The target was argininosuccinate lyase from Alphaproteobacteria.

Target sequence: MKTFLTAASAAALLAFQAPAHAEDLEFLLVNDSSADLVEFNVSPASSDDWEGNLMEGGYLAPGYEIGVLIADGATTCVYDIRGSFADGSEAEDYGLDLCDLGEYTFTD

Starting binder sequence: MSLLPYNEGLEIRKDENGKYIAGVPEPAPVEEVIKEAKKLLKEGRAPMVYGIDENGDMVAYEPSDDVDEVIKQIKEAKKKGLNIILFYKKQ

A model of the two together, with the target as the first chain:
Amino acid sequence: MKTFLTAASAAALLAFQAPAHAEDLEFLLVNDSSADLVEFNVSPASSDDWEGNLMEGGYLAPGYEIGVLIADGATTCVYDIRGSFADGSEAEDYGLDLCDLGEYTFTD
Amino acid sequence: MSLLPYNEGLEIRKDENGKYIAGVPEPAPVEEVIKEAKKLLKEGRAPMVYGIDENGDMVAYEPSDDVDEVIKQIKEAKKKGLNIILFYKKQ
């Protein structure tokens, strides 16, 4: 039932390093604001473009959360995040270290 | 890395043109999605049901505490050929 390499191989895993494998980044996106999140963008900090709306046709309601897996093939940890809300507000956050961030929360 | 549970997260990847799109990392059978939705409703965490197509376009369904309504939403998204994902109510 434990399918991860916990019990028998915990020590061996320490010898095998390699965080991540050019591996995907994971964090929890939380809307703890009072408005629907209607646009969501993530972009490597080195990019000058927002790359597309990741909520196209949908939204994240107040009080809801969703896991996000960044599987873009990049090896950077540093991303910019943008959100646009149904009340016309917008939030942008730059230079986030997503390798260390477990959660990103929009608030009023 | 070991990913979010197979119907609980958005996977962000690049399409053939390099544009970022959202998808469902491991689409689950409808029966498993319904099972998870019932579990969340029992916990008082009514899910939001989403259908996502291969281009990353979404259909979002209004949250509901009624288990029969949530099951209806899931089946409707499946009938439309969409991959289904659940967004969680915090708390």

All structures and binding effects described here were inferred by computation, not observed in experiments.

The first candidate changed binder Gly9 to Tyr and Asp57 to Lys, and was predicted to enhance binding. Gly9, in the first strand, had only grazed target Ile66 and Gly67. The tyrosine lay across target Gly67, Val68 and Leu69 and hydrogen-bonded to Glu26, while binder Pro25 gained contact with Leu69. Position 57, in the fourth strand, stayed at the fringe of target Glu56, where a positive charge may have been more suitable. Either substitution could have contributed, and both entered the working design.

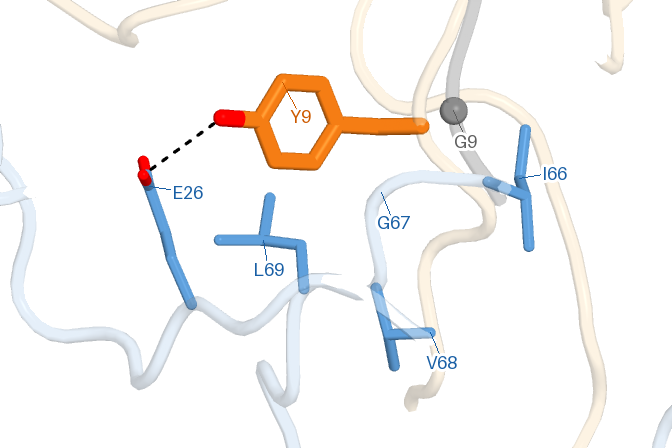
Gly9 to Tyr beside target Glu26 and Ile66 through Leu69, with the old residue gray, the new one orange and the target's residues blue. The close-ups each come from a single predicted structure, whose polar contacts are dashed; the text counts only contacts that most of the models share.

With Ile12 to Glu and Tyr88 to Phe, the binder ranked far below the working design in predicted binding. Ile12, in the first strand, had nestled among target Val42, Leu54, Val68 and Ile70, its backbone bonded to Leu69 and Ala71. Tyr88, in the fifth strand, had paired with target Glu65. The candidate could not be placed reliably on the target. A charge in that hydrophobic patch seemed the likelier cause, though it was not tested alone.

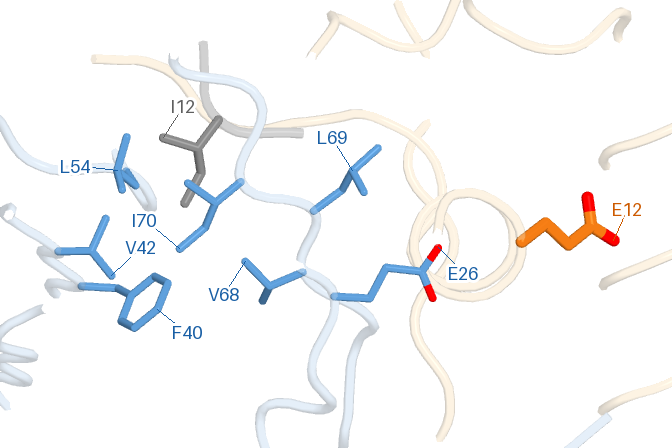
Ile12 to Glu, overlaid on the working design's pose, among target Phe40, Val42, Leu54, Val68 and Ile70.

Once Ile12 to Asn and Pro27 to Lys were introduced, the binder was expected to hold the target far more loosely. Again, no dependable binding geometry emerged. Binder Pro27 had sat in a loop without lasting target contact, although it may have supported the fold. The shared loss of Ile12 suggested that even an uncharged polar side chain suited this patch poorly.

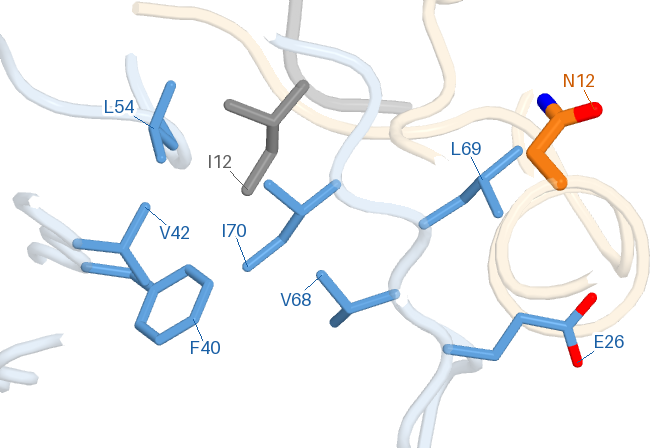
Ile12 to Asn, overlaid on the working design's pose, among target Phe40, Val42, Leu54, Val68 and Ile70.

The Leu3 to Tyr candidate was modelled as about as good a binder as the working design. Leu3, in the N-terminal loop, had only brushed target Glu26, and tyrosine found no steady partner. Binder Tyr9 and Pro25 lost their packing against target Val68 and Leu69, respectively, at no evident cost. Leucine stayed.

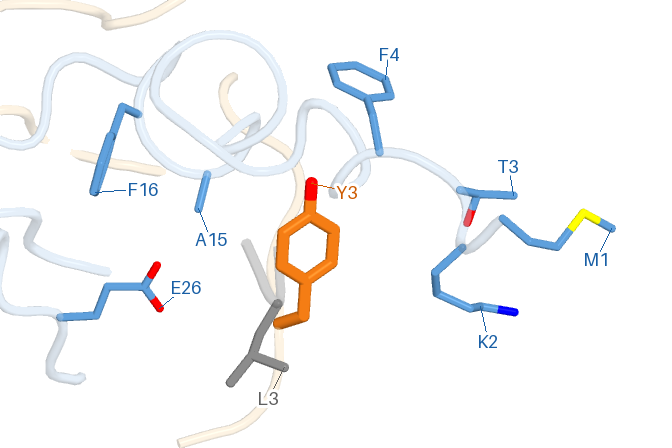
Leu3 to Tyr with target Met1 through Phe4, Ala15, Phe16 and Glu26.

For Tyr50 to Ile together with Phe87 to Gln, the computed binding verdict was neutral. Tyr50, in the third strand, had rested on target Tyr59 and hydrogen-bonded to its backbone, whereas isoleucine hardly reached it. In the fifth strand, Gln87 kept the phenylalanine's contacts with target Leu60 and Ile66, lost Met55, and made its own bond to the Tyr59 backbone. One substitution may thus have compensated for the other. Neither was kept.

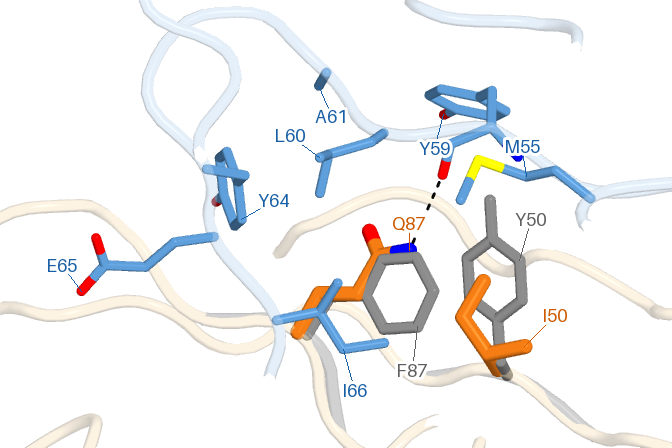
Tyr50 to Ile and Phe87 to Gln near target Met55, Tyr59, Leu60 and Ile66.

Changing binder Ile21 to Thr and Pro47 to Val was predicted to reduce binding. These positions, in the second and third strands, only skimmed target Leu54 and Tyr64, respectively, both before and after. Binder Ala46 traded its backbone hydrogen bond to Tyr64 for simple packing, and Glu11 gained contact with target Leu69. Removing the proline may have shifted the neighboring backbone, but the contacts did not settle the cause.

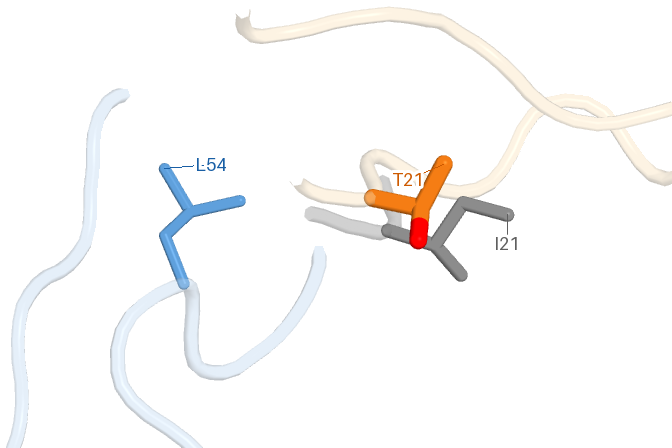
Ile21 to Thr beside target Leu54.

With Tyr9 to Ser, the binder ranked alongside the working design in predicted binding. Serine touched only target Gly67, giving up the Glu26 hydrogen bond and the ring's broader packing, while binder Leu4 also settled against Gly67. The ring therefore appeared dispensable, which cautioned against crediting its contacts for the first candidate's gain. The working design retained Tyr9.

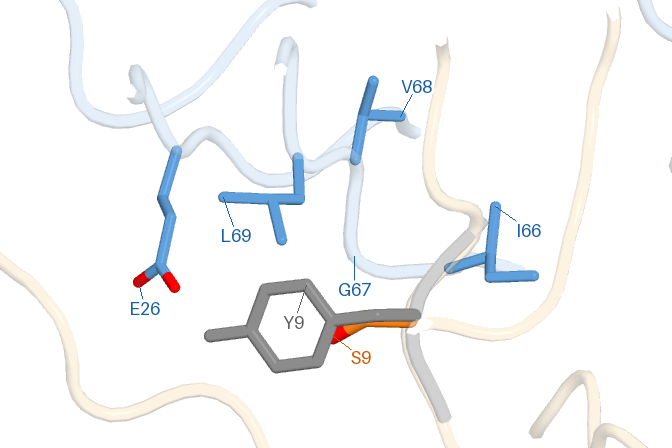
Tyr9 to Ser beside target Glu26 and Ile66 through Leu69.

Once Phe87 to Ala was introduced, the binder was predicted to grip the target more tightly. The phenylalanine had contacted target Met55, Leu60 and Ile66, and alanine reached only Ile66. However, binder Met48 now met target Leu60, and binder Tyr50 met Ile66. Removing the bulky ring plausibly let these neighbors fit more closely against the hydrophobic surface. Ala87 joined the working design.

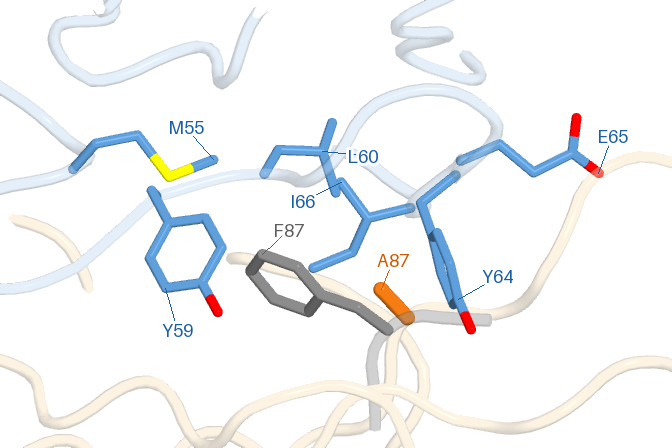
Phe87 to Ala near target Met55, Tyr59, Leu60 and Ile66.

The candidate combining Leu4 to Val and Tyr9 to Phe was computed to bind about as well as the working design. Loop residue Leu4 had made only glancing contact with target Leu28 and Gly67, and valine made none consistently. Phe9 preserved the ring's packing without the hydrogen bond to target Glu26, again suggesting that this bond mattered little. Neither substitution was carried forward.

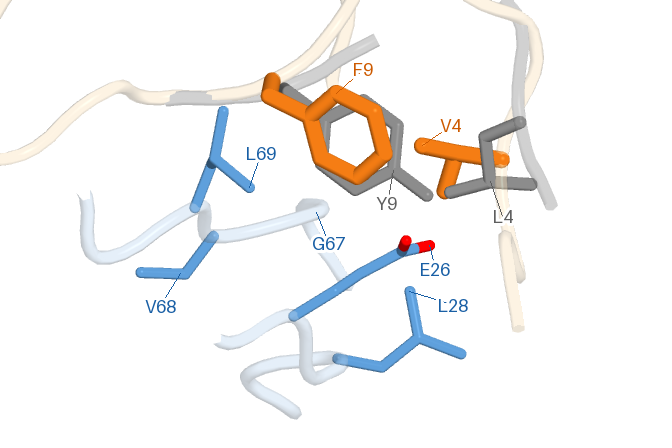
Leu4 to Val and Tyr9 to Phe near target Glu26, Leu28 and Gly67 through Leu69.

For Leu10 to Pro, the predicted effect on binding was unfavorable. Leu10 had joined the binder's first strand to the target through backbone hydrogen bonds with Gly67 and Leu69. Proline, which has no amide hydrogen to donate, lost the Gly67 bond, and binder Ile12 also lost contact with target Val42. The weakened strand pairing apparently outweighed the proline's new packing on target Ile66 and a salt bridge from binder Lys90 to target Asp32.

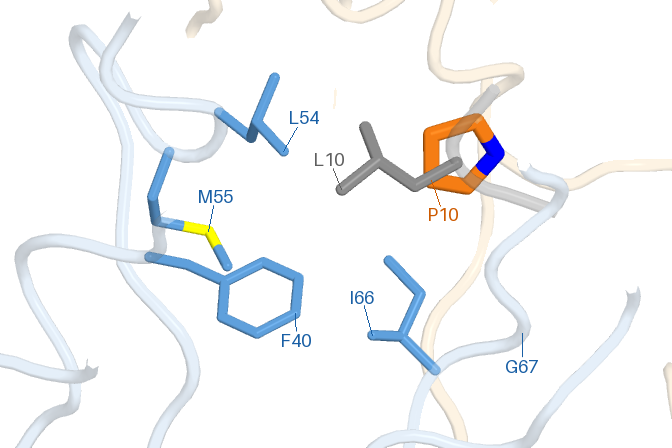
Leu10 to Pro near target Phe40, Leu54, Met55, Ile66 and Gly67.

Changing Val59 to Asn was predicted to leave binding essentially unaltered. Both side chains, in the binder's fourth strand, scarcely reached target Gly57, so polarity there probably mattered little. The salt bridge between binder Lys90 and target Asp32 appeared again without evident benefit, and valine remained.

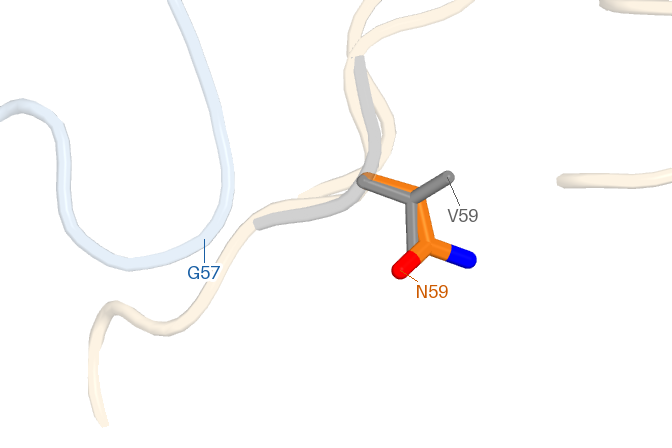
Val59 to Asn beside target Gly57.

With Tyr88 to Arg, the binder ranked above the working design in predicted binding. Arginine preserved both the backbone pairing and the packing with target Glu65, and its charge may have suited that acidic neighbor, although no salt bridge between them was modelled. Elsewhere, the backbone of binder Leu3 bonded to target Glu26, and binder Lys90 bridged to target Asp32. That bridge had already appeared without a gain, making it an unlikely sole explanation. Arg88 entered the working design.

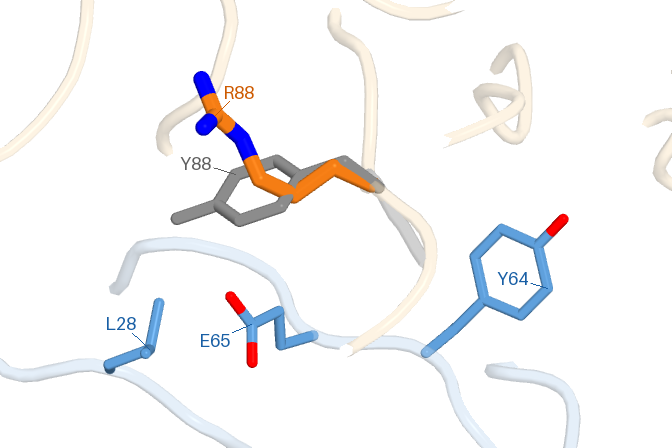
Tyr88 to Arg near target Leu28, Tyr64 and Glu65.

After the substitution of Ile85 to Gln, the binder was expected to hold the target much as before. Ile85, in the fifth strand, had leaned on target Ile66, while glutamine made no persistent contact. Binder Leu10 picked up packing against Ile66, perhaps covering the loss. Isoleucine was retained.

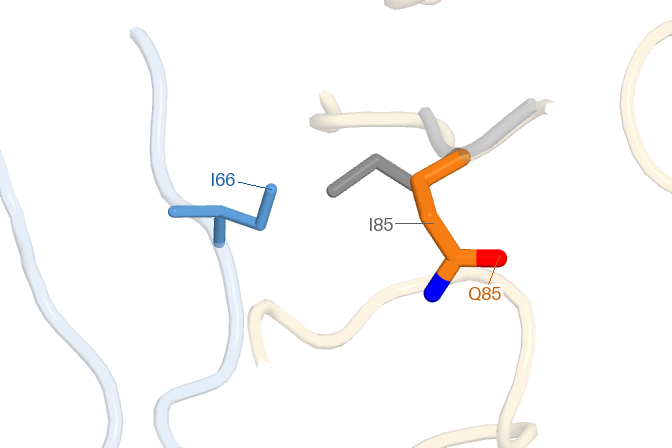
Ile85 to Gln beside target Ile66.

The candidate with Ser2 to Tyr and Lys14 to Arg was, by prediction, on a par with the working design. Loop residue Ser2 had hovered at the edge of target Glu26, whereas tyrosine lay against target Leu69. In the first strand, position 14 exchanged packing with target Asp72 for a salt bridge to Glu51. Such peripheral contacts may have offered little over contact with water, and neither substitution was kept.

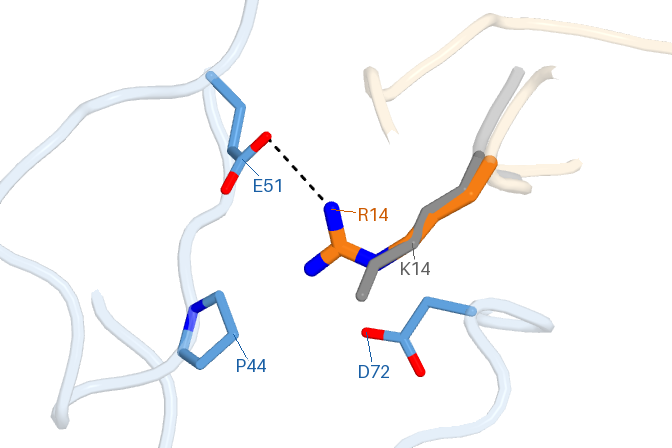
Lys14 to Arg near target Pro44, Glu51 and Asp72.

For Leu3 to Tyr combined with Ala22 to Asn, the computed binding verdict was unfavorable. Tyr3 lost the backbone bond that Leu3 now made to target Glu26. In the second strand, Asn22 kept alanine's contact with target Leu54 and added a hydrogen bond to its backbone, but binder Tyr20 lost its packing on target Glu51. A larger, polar residue may have fitted poorly beside Leu54. Still, Leu3 to Tyr had been neutral only before the Glu26 bond existed, so either substitution could have been responsible.

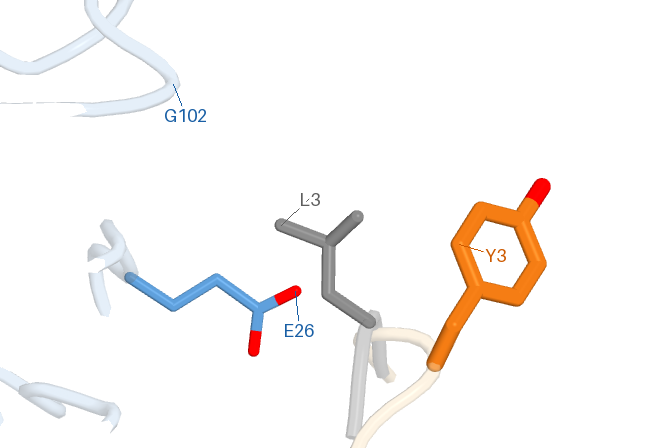
Leu3 to Tyr with target Glu26 and Gly102.

Changing Tyr9 to Glu and Met48 to Ala was predicted to reduce binding greatly. Glu9 retained some packing but placed a negative charge next to target Glu26. Met48, in the third strand, had spanned target Tyr59, Leu60, Ala61 and Tyr64, of which alanine reached only Tyr64. Charge repulsion and lost hydrophobic packing were both plausible causes, and their shares could not be separated.

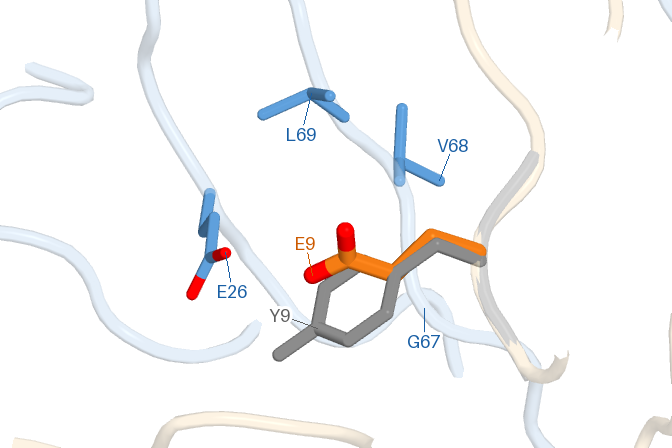
Tyr9 to Glu beside target Glu26 and Gly67 through Leu69.

The best design overall carried Gly9 to Tyr, Asp57 to Lys, Phe87 to Ala and Tyr88 to Arg. It ranked far above the start in predicted binding, with a confidently modelled interface.

Final binder sequence: MSLLPYNEYLEIRKDENGKYIAGVPEPAPVEEVIKEAKKLLKEGRAPMVYGIDENGKMVAYEPSDDVDEVIKQIKEAKKKGLNIILARKKQ

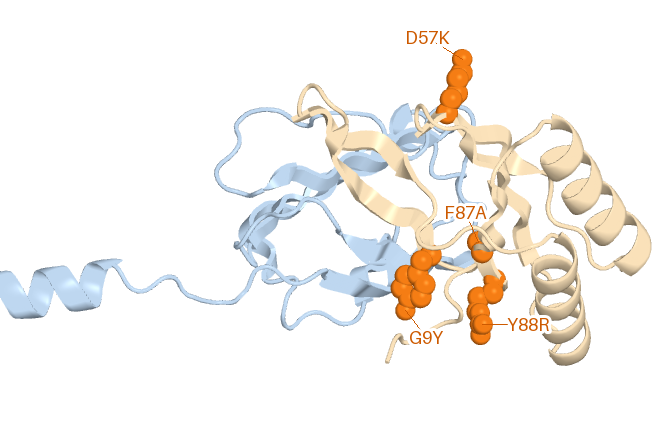
The whole final complex, with the target pale blue, the binder pale orange and the side chains that differ from the start as orange spheres.

The predictions favored a binder that paired its backbone along target Gly63 through Ala71, using binder positions 8, 10 and 12 at one end and 88 and 90 at the other. Hydrophobic Ile12 filled the patch around target Val42, Leu54, Val68 and Ile70, and the long, nonpolar Met48 covered target Tyr59 through Ala61 and Tyr64, although neither was changed alone. Binder Tyr20 and Met58 also made broad contacts but were never varied. The clearest preferences were for small alanine over phenylalanine at 87 and for arginine over tyrosine at 88, beside target Glu65. Position 9 accepted tyrosine, phenylalanine or serine.

The predictions argued against polar or charged residues at binder position 12, proline at 10, and an acid at 9 combined with a shortened side chain at 48. The paired substitutions at 21 and 47 and at 3 and 22 were also disfavored. Extra contacts at the margins generally counted for less than intact strand pairing and well-fitted hydrophobic side chains.